A tyrosine projects from a helix of the target, a winged helix-turn-helix domain-containing protein from Lysobacter capsici, with other aromatic rings and a pair of aspartates nearby. A helical minibinder of 67 residues lies across this patch. All structures and binding outcomes here come from computational prediction, and none has been measured.

Target sequence: MKVSKQAALVRNHLFTEAHLTSWQAEGVYRIRRLASRISELKNAGYEIEKARCTDATGQPYTRYSFSKAQKRTRAPRKEPVQSQRRYTVAELQAGYADYAMKQDYFDDRYSAESDARDFARYMETHA

Starting binder: ESYFIQDLKELLEFALSAKDFEKGKRSVLGGLAKMMKQYPEEAEEFYNRMKEVKSKSEIEKILKELQ

Computed backbone of the complex, before any changes:
């Protein structure tokens, strides 16, 4: 699977260095959306690990690295996956209902789905 | 522009139009949670950011960044 030029820069960095953070990606490579580039690489079959870290000011950030096996292999270790697709209105409405149930906003699924209908109605009139 | 960004924009635009800010915010958080299986890195980043959003003006700022 082809990756973008920016994803290729990230891939090369991860093979030659220990890790990459969003601020390194922006400062060194002018890559503003590192998470998207990481998603491209994962979809291409690369094994990427992440660690949640905290800087000196208490702000959280994520560090990305290749697994040890991925560094040794140099080629993708997993089959490429097709991840690019749009979600339907129904899927996103279900996502809202799932979230609302998990957060205990409602006692039953029907109530959560009923509350979610505003999004579907909006999409019917603004899509 | 990626399919993830297109779906996120629709959720954010709904949240801007919603009369109930908290319902709009829940819609975006729920949609991001749903998209995490397919877009784990991107959706998690925006999910964490959206948890801290307290007003529609902050949603407008995110939308402008996505343009």
């Amino acid at each position: 699977m082809k990756v973008s030029k920016q994803a290729a820069l990230v891939r090369n960095h991860l093979f030659t260095e220990a890790h990459l953070t969003s601020w390194q990606a922006e400062g060194v490579y002018r890559i503003r959306r590192l998470a998207s580039r990481i998603s491209e690489l994962k979809n291409a079959g690369y094994e990427i690990e992440k660690a949640r870290c905290t800087d000196a000011t208490g702000q959280p950030y994520t560090r990305y690295s290749f697994s040890k096996a991925q560094k040794r292999t140099r080629a993708p270790r997993k089959e490429p996956v097709q991840s690019q697709r749009r979600y339907t209105v129904a899927e996103l409405q279900a996502g809202y209902a799932d979230y609302a149930m998990k957060q205990d906003y409602f006692d039953d699924r029907y109530s959560a789905e009923s509350d979610a209908r505003d999004f579907a109605r909006y999409m019917e009139t603004h899509a | 522009e990626s399919y993830f960004i297109q779906d996120l924009k629709e959720l954010l635009e709904f949240a801007l139009s919603a009369k109930d800010f908290e319902k709009g915010k829940r819609s975006v958080l729920g949609g991001l949670a749903k998209m995490m299986k397919q877009y784990p890195e991107e959706a998690e980043e925006f999910y964490n950011r959206m948890k801290e959003v307290k007003s529609k003006s902050e949603i407008e700022k995110i939308l402008k960044e996505l343009q």

Each variant is built on the best design so far and compared with it.

## Variant 1: position 26

With glutamate in place of Arg26 in the binder's second helix, predicted affinity is greatly diminished. The arginine lies against the target's Tyr96 and Tyr105, hydrogen-bonds to Tyr96 and forms a salt bridge with Asp115. The variant has no reliable modelled pose, but a likely cause is that glutamate brings a negative charge toward that aspartate. Arg26 stays.

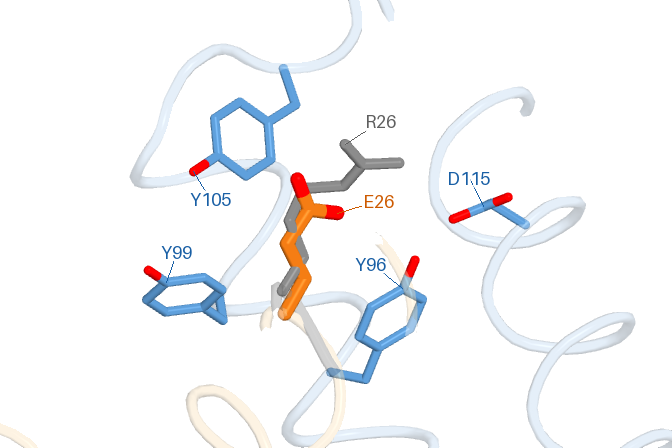
Glutamate in place of Arg26 near the target's Tyr96, Tyr99, Tyr105 and Asp115, with the old side chain gray, the new one orange and target residues blue. The close-ups each come from a single predicted structure, whose polar contacts are dashed; the description keeps to bonds found in a majority of the models.

## Variant 2: positions 7 and 23

Methionine in place of Asp7, with leucine in place of Lys23, appears highly detrimental to predicted binding. Asp7, in the binder's first helix, pairs with the target's Arg86, while Lys23, in the second, pairs with the target's Asp115 and Asp118. Neutral side chains cannot make these salt bridges, which may be why no convincing complex emerges. Either substitution could be responsible, and neither is kept.

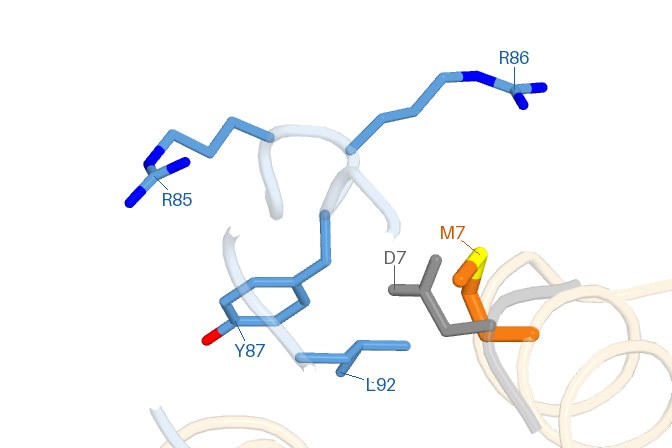
Methionine in place of Asp7, near the target's Arg86 and Tyr87.

## Variant 3: positions 29 and 45

Phenylalanine in place of Leu29, with leucine in place of Glu45, seems to diminish computed affinity sharply. Leu29, in the second helix, rests on the target's Tyr99, and Glu45, in the third, only grazes the target's Ala35. The larger ring may crowd the tyrosine, but with two substitutions and no dependable pose, the cause stays open. Both are dropped.

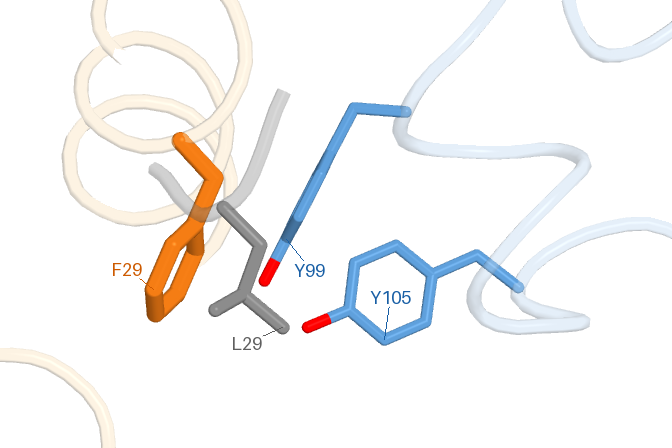
Phenylalanine in place of Leu29, beside the target's Tyr99 and Tyr105.

## Variant 4: positions 27 and 34

With tyrosine in place of Ser27 and isoleucine in place of Lys34, both in the second helix, predicted affinity improves. The serine touches only the target's Tyr96, whereas the tyrosine also reaches Phe119 and hydrogen-bonds to Asp115. The isoleucine gives up the lysine's contact with the target's Glu91, keeps Tyr87 and Gly95, and adds Leu92 and Tyr96. Both plausibly cover more nonpolar surface, though their contributions cannot be separated. The pair is carried forward.

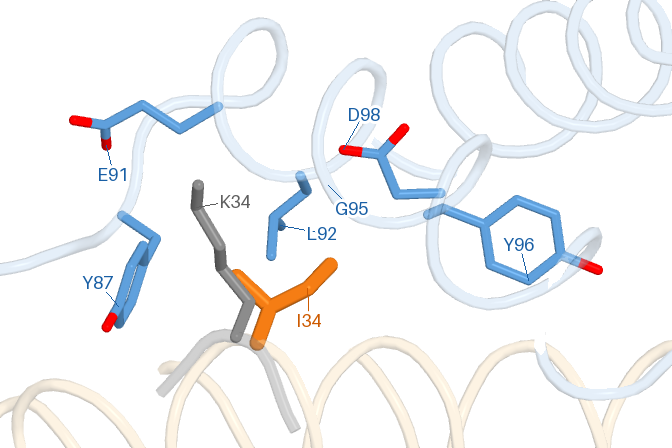
Isoleucine in place of Lys34, among the target's Tyr87, Leu92, Gly95 and Tyr96.

## Variant 5: positions 3 and 27

Histidine in place of Tyr3, with serine in place of Tyr27, appears very damaging to predicted binding. Tyr3, in the first helix, lies along the target's Gln84, Arg85 and Arg86, and serine is too short to replace the ring at binder position 27. No trustworthy pose results. The starting design docks with Ser27, so the reversion may not be the whole explanation. Both tyrosines stay.

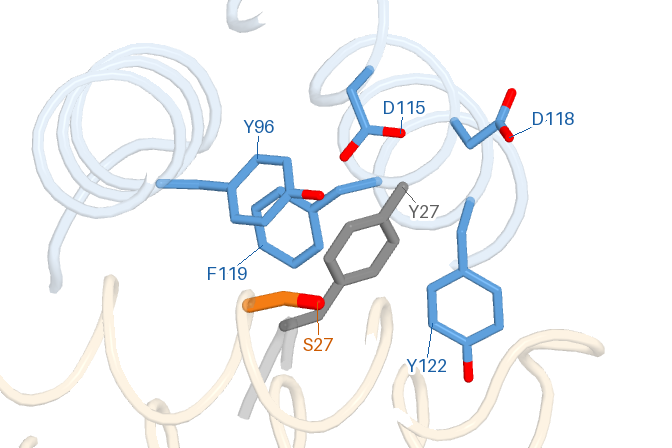
Serine in place of Tyr27, near the target's Tyr96, Asp115 and Phe119.

## Variant 6: position 10

Arginine in place of Glu10, in the first helix, seems to enhance predicted affinity. This trades a salt bridge with the target's Arg86 for like charges close together, normally a cost. However, the new residue packs against the target's Met123, His126 and Ala127 and makes backbone-mediated hydrogen bonds with Tyr122 and His126. Reaching the end of this target helix probably outweighs the lost charge pair. Arg10 is carried forward.

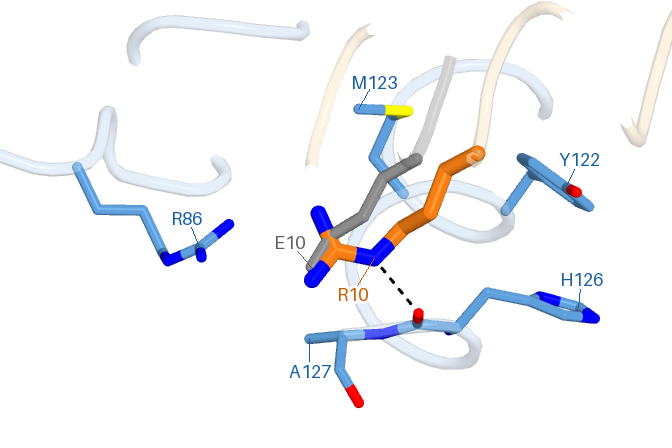
Arginine in place of Glu10, with the target's Arg86, Tyr122, Met123, His126 and Ala127.

## Variant 7: positions 33 and 41

With arginine in place of Ala33 and glutamine in place of Glu41, predicted affinity is diminished. Binder position 33 touches the target's Tyr99 either way. Glu41, in the third helix, forms salt bridges with the target's Lys42 and Lys50 and a hydrogen bond with Tyr64, while glutamine makes no lasting contact. The binder's Glu42 also lets go of the target's Ser36. These losses are conspicuous, but they do not establish which substitution is costly. Neither is kept.

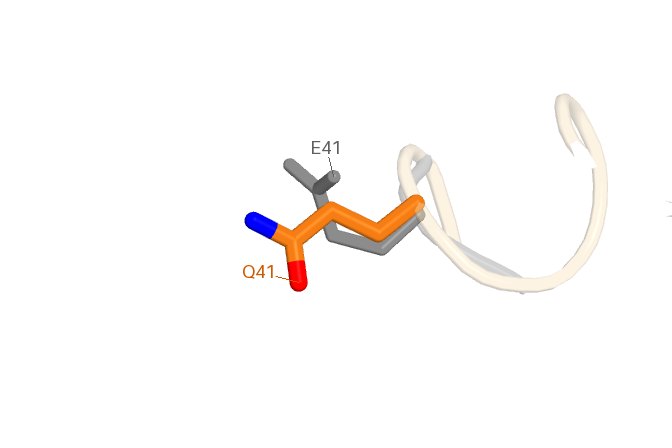
Glutamine in place of Glu41, with the old binder laid onto the new pose and no target residue close enough to draw.

## Variant 8: position 31

Phenylalanine in place of Gly31, in the second helix, appears beneficial to predicted binding. Glycine, having no side chain, hardly meets the target's Phe119. The ring contacts the target's Tyr87, Leu92, Phe119 and Met123, suggesting that it fills a vacant hydrophobic pocket. Binder residues 3, 4 and 7 also gain hydrogen bonds to the target's Tyr87, while Asp7 loses its salt bridge with the target's Arg86. Phe31 is carried forward.

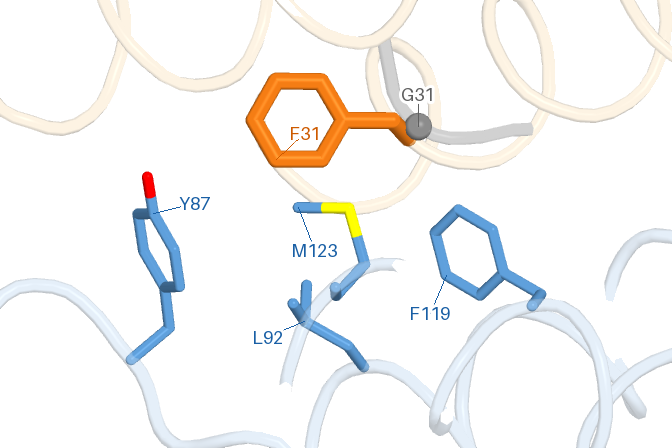
Phenylalanine in place of Gly31, among the target's Tyr87, Leu92, Phe119 and Met123.

## Variant 9: position 29

Glycine in place of Leu29 seems to diminish predicted affinity. Contact with the target's Tyr99 nearly vanishes, and binder residues 3 and 4 lose their backbone hydrogen bonds to the target's Tyr87. Lost packing is a reasonable explanation, and glycine also tends to destabilize helices. Leu29 stays.

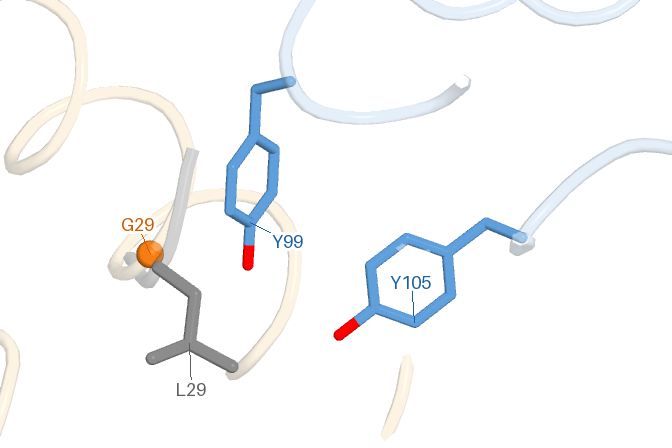
Glycine in place of Leu29, beside the target's Tyr99 and Tyr105.

## Variant 10: position 2

With asparagine in place of Ser2, predicted affinity is essentially retained. The serine, just ahead of the first helix, has no stable target contact, and asparagine merely brushes the target's Asn43. The position looks peripheral, and the substitution is not kept.

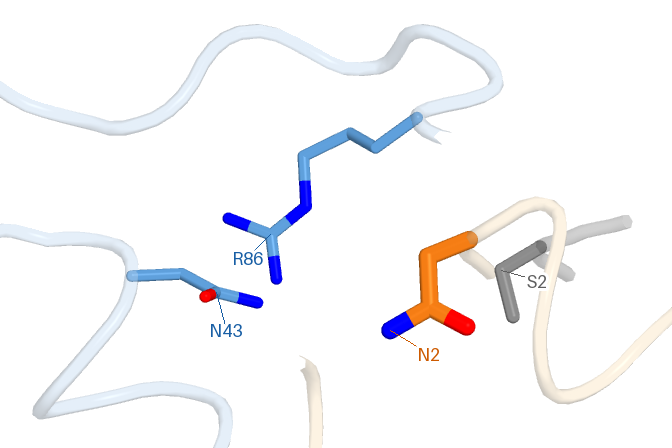
Asparagine in place of Ser2, near the target's Asn43 and Arg86.

## Variant 11: position 41

Alanine in place of Glu41 appears inconsequential for predicted binding, although it loses the salt bridges to the target's Lys42 and Lys50 and the hydrogen bond to Tyr64. Such charge pairs may barely repay the cost of shedding water. Their loss alone is therefore a doubtful explanation for variant 7, though that variant lacks Phe31. Glu41 stays.

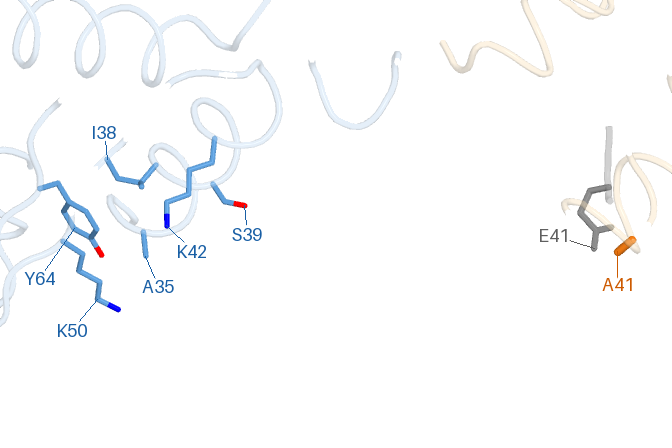
Alanine in place of Glu41, near the target's Lys42, Lys50 and Tyr64.

## Variant 12: position 14

Tyrosine in place of Phe14, in the first helix, seems to leave predicted affinity intact. Either ring rests on the target's Tyr122, and the added hydroxyl finds no target partner. Phe14 stays.

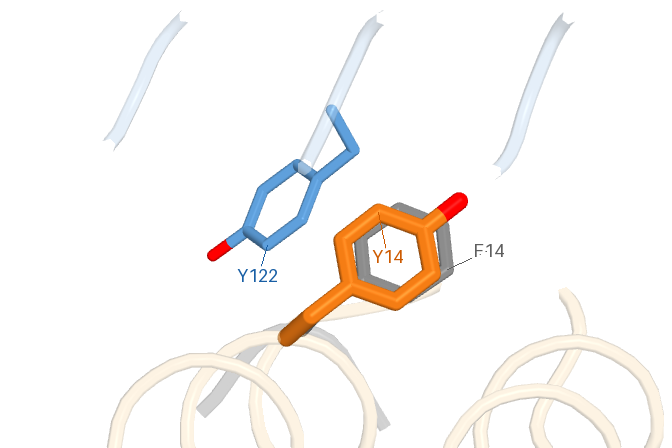
Tyrosine in place of Phe14, against the target's Tyr122.

## Variant 13: positions 6 and 10

With arginine in place of Gln6 and isoleucine in place of Arg10, predicted affinity is about the same. Binder position 6 goes from no persistent contact to grazing the target's Ala127. Isoleucine lacks Arg10's hydrogen bonds but packs against the target's Tyr122, His126 and Ala127. Covering this surface may matter more than charge, unless Arg6 is compensating. Neither substitution is kept.

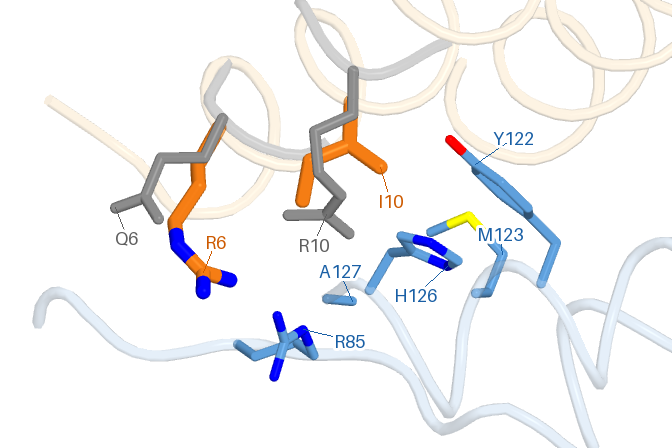
Isoleucine in place of Arg10 and arginine in place of Gln6, near the target's Tyr122, His126 and Ala127.

## Variant 14: position 14

Valine in place of Phe14 appears to make little difference to predicted binding. The smaller side chain still touches the target's Tyr122, so an aromatic ring is probably unnecessary here. Phe14 remains.

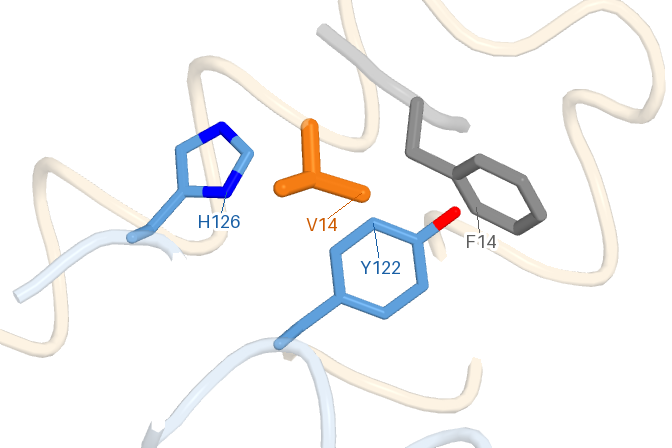
Valine in place of Phe14, near the target's Tyr122 and His126.

## Variant 15: position 7

Glutamate in place of Asp7 seems to lower predicted affinity. Aspartate hydrogen-bonds to the target's Tyr87, whereas glutamate, one carbon longer, bonds to His126 instead. Binder residues 3, 4 and 31 also lose their contacts with Tyr87, although 34 and 38 gain some. With charge unchanged, the extra length probably disturbs the fit around that tyrosine. Asp7 stays.

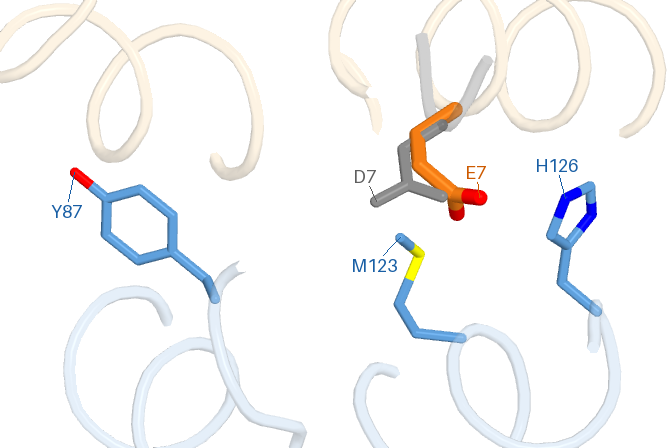
Glutamate in place of Asp7, with the target's Tyr87, Met123 and His126.

## Variant 16: position 48

With serine in place of Asn48, in the third helix, predicted affinity is retained. Neither residue holds a contact with the target, which may explain the indifference. The substitution is not kept.

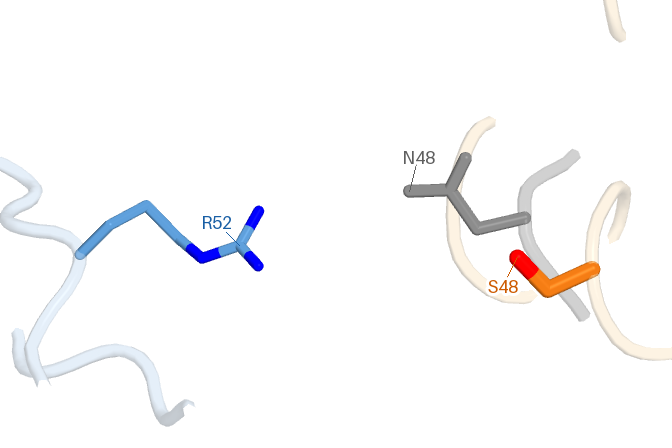
Serine in place of Asn48, near the target's Arg52.

## The resulting design

The best design overall is variant 8, which carries Arg10, Tyr27, Phe31 and Ile34. It is predicted to bind far better than the starting design, with a confidently modelled interface.

Final binder: ESYFIQDLKRLLEFALSAKDFEKGKRYVLGFLAIMMKQYPEEAEEFYNRMKEVKSKSEIEKILKELQ

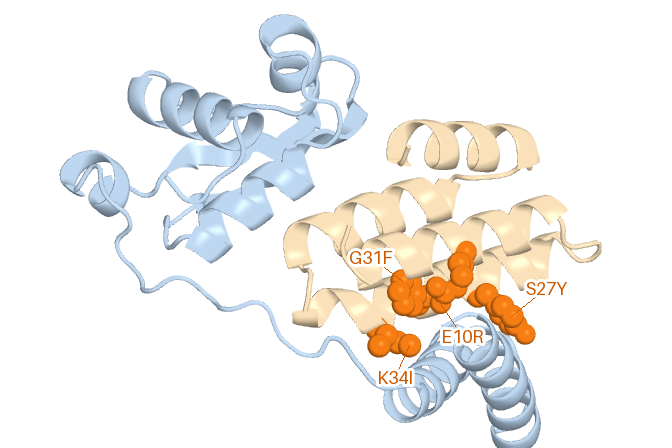
The final complex, with the target pale blue, the binder pale orange and side chains that differ from the start as orange spheres.

The predictions favor a binder whose second helix covers the target's aromatic and nonpolar surface. Phenylalanine at binder position 31 suits the pocket formed by the target's Tyr87, Leu92, Phe119 and Met123. Tyrosine at 27 and isoleucine at 34, supported as a pair, extend that packing over the target's Tyr96. Leucine at 29 covers the target's Tyr99, and arginine at 26 complements its Asp115.

On the binder's first helix, they favor a short aspartate at 7, facing the target's Tyr87, and a side chain at 10 that packs against the target's His126 and Ala127, such as arginine or possibly isoleucine. Binder positions 2, 14 and 48 tolerate the substitutions tried, and 41 tolerates alanine.

The predictions argue against glutamate at 26 or 7 and glycine at 29. They also warrant caution about replacing Tyr3, Lys23, Ala33 or Glu45, or enlarging Leu29, though each of those changes is tested only alongside another.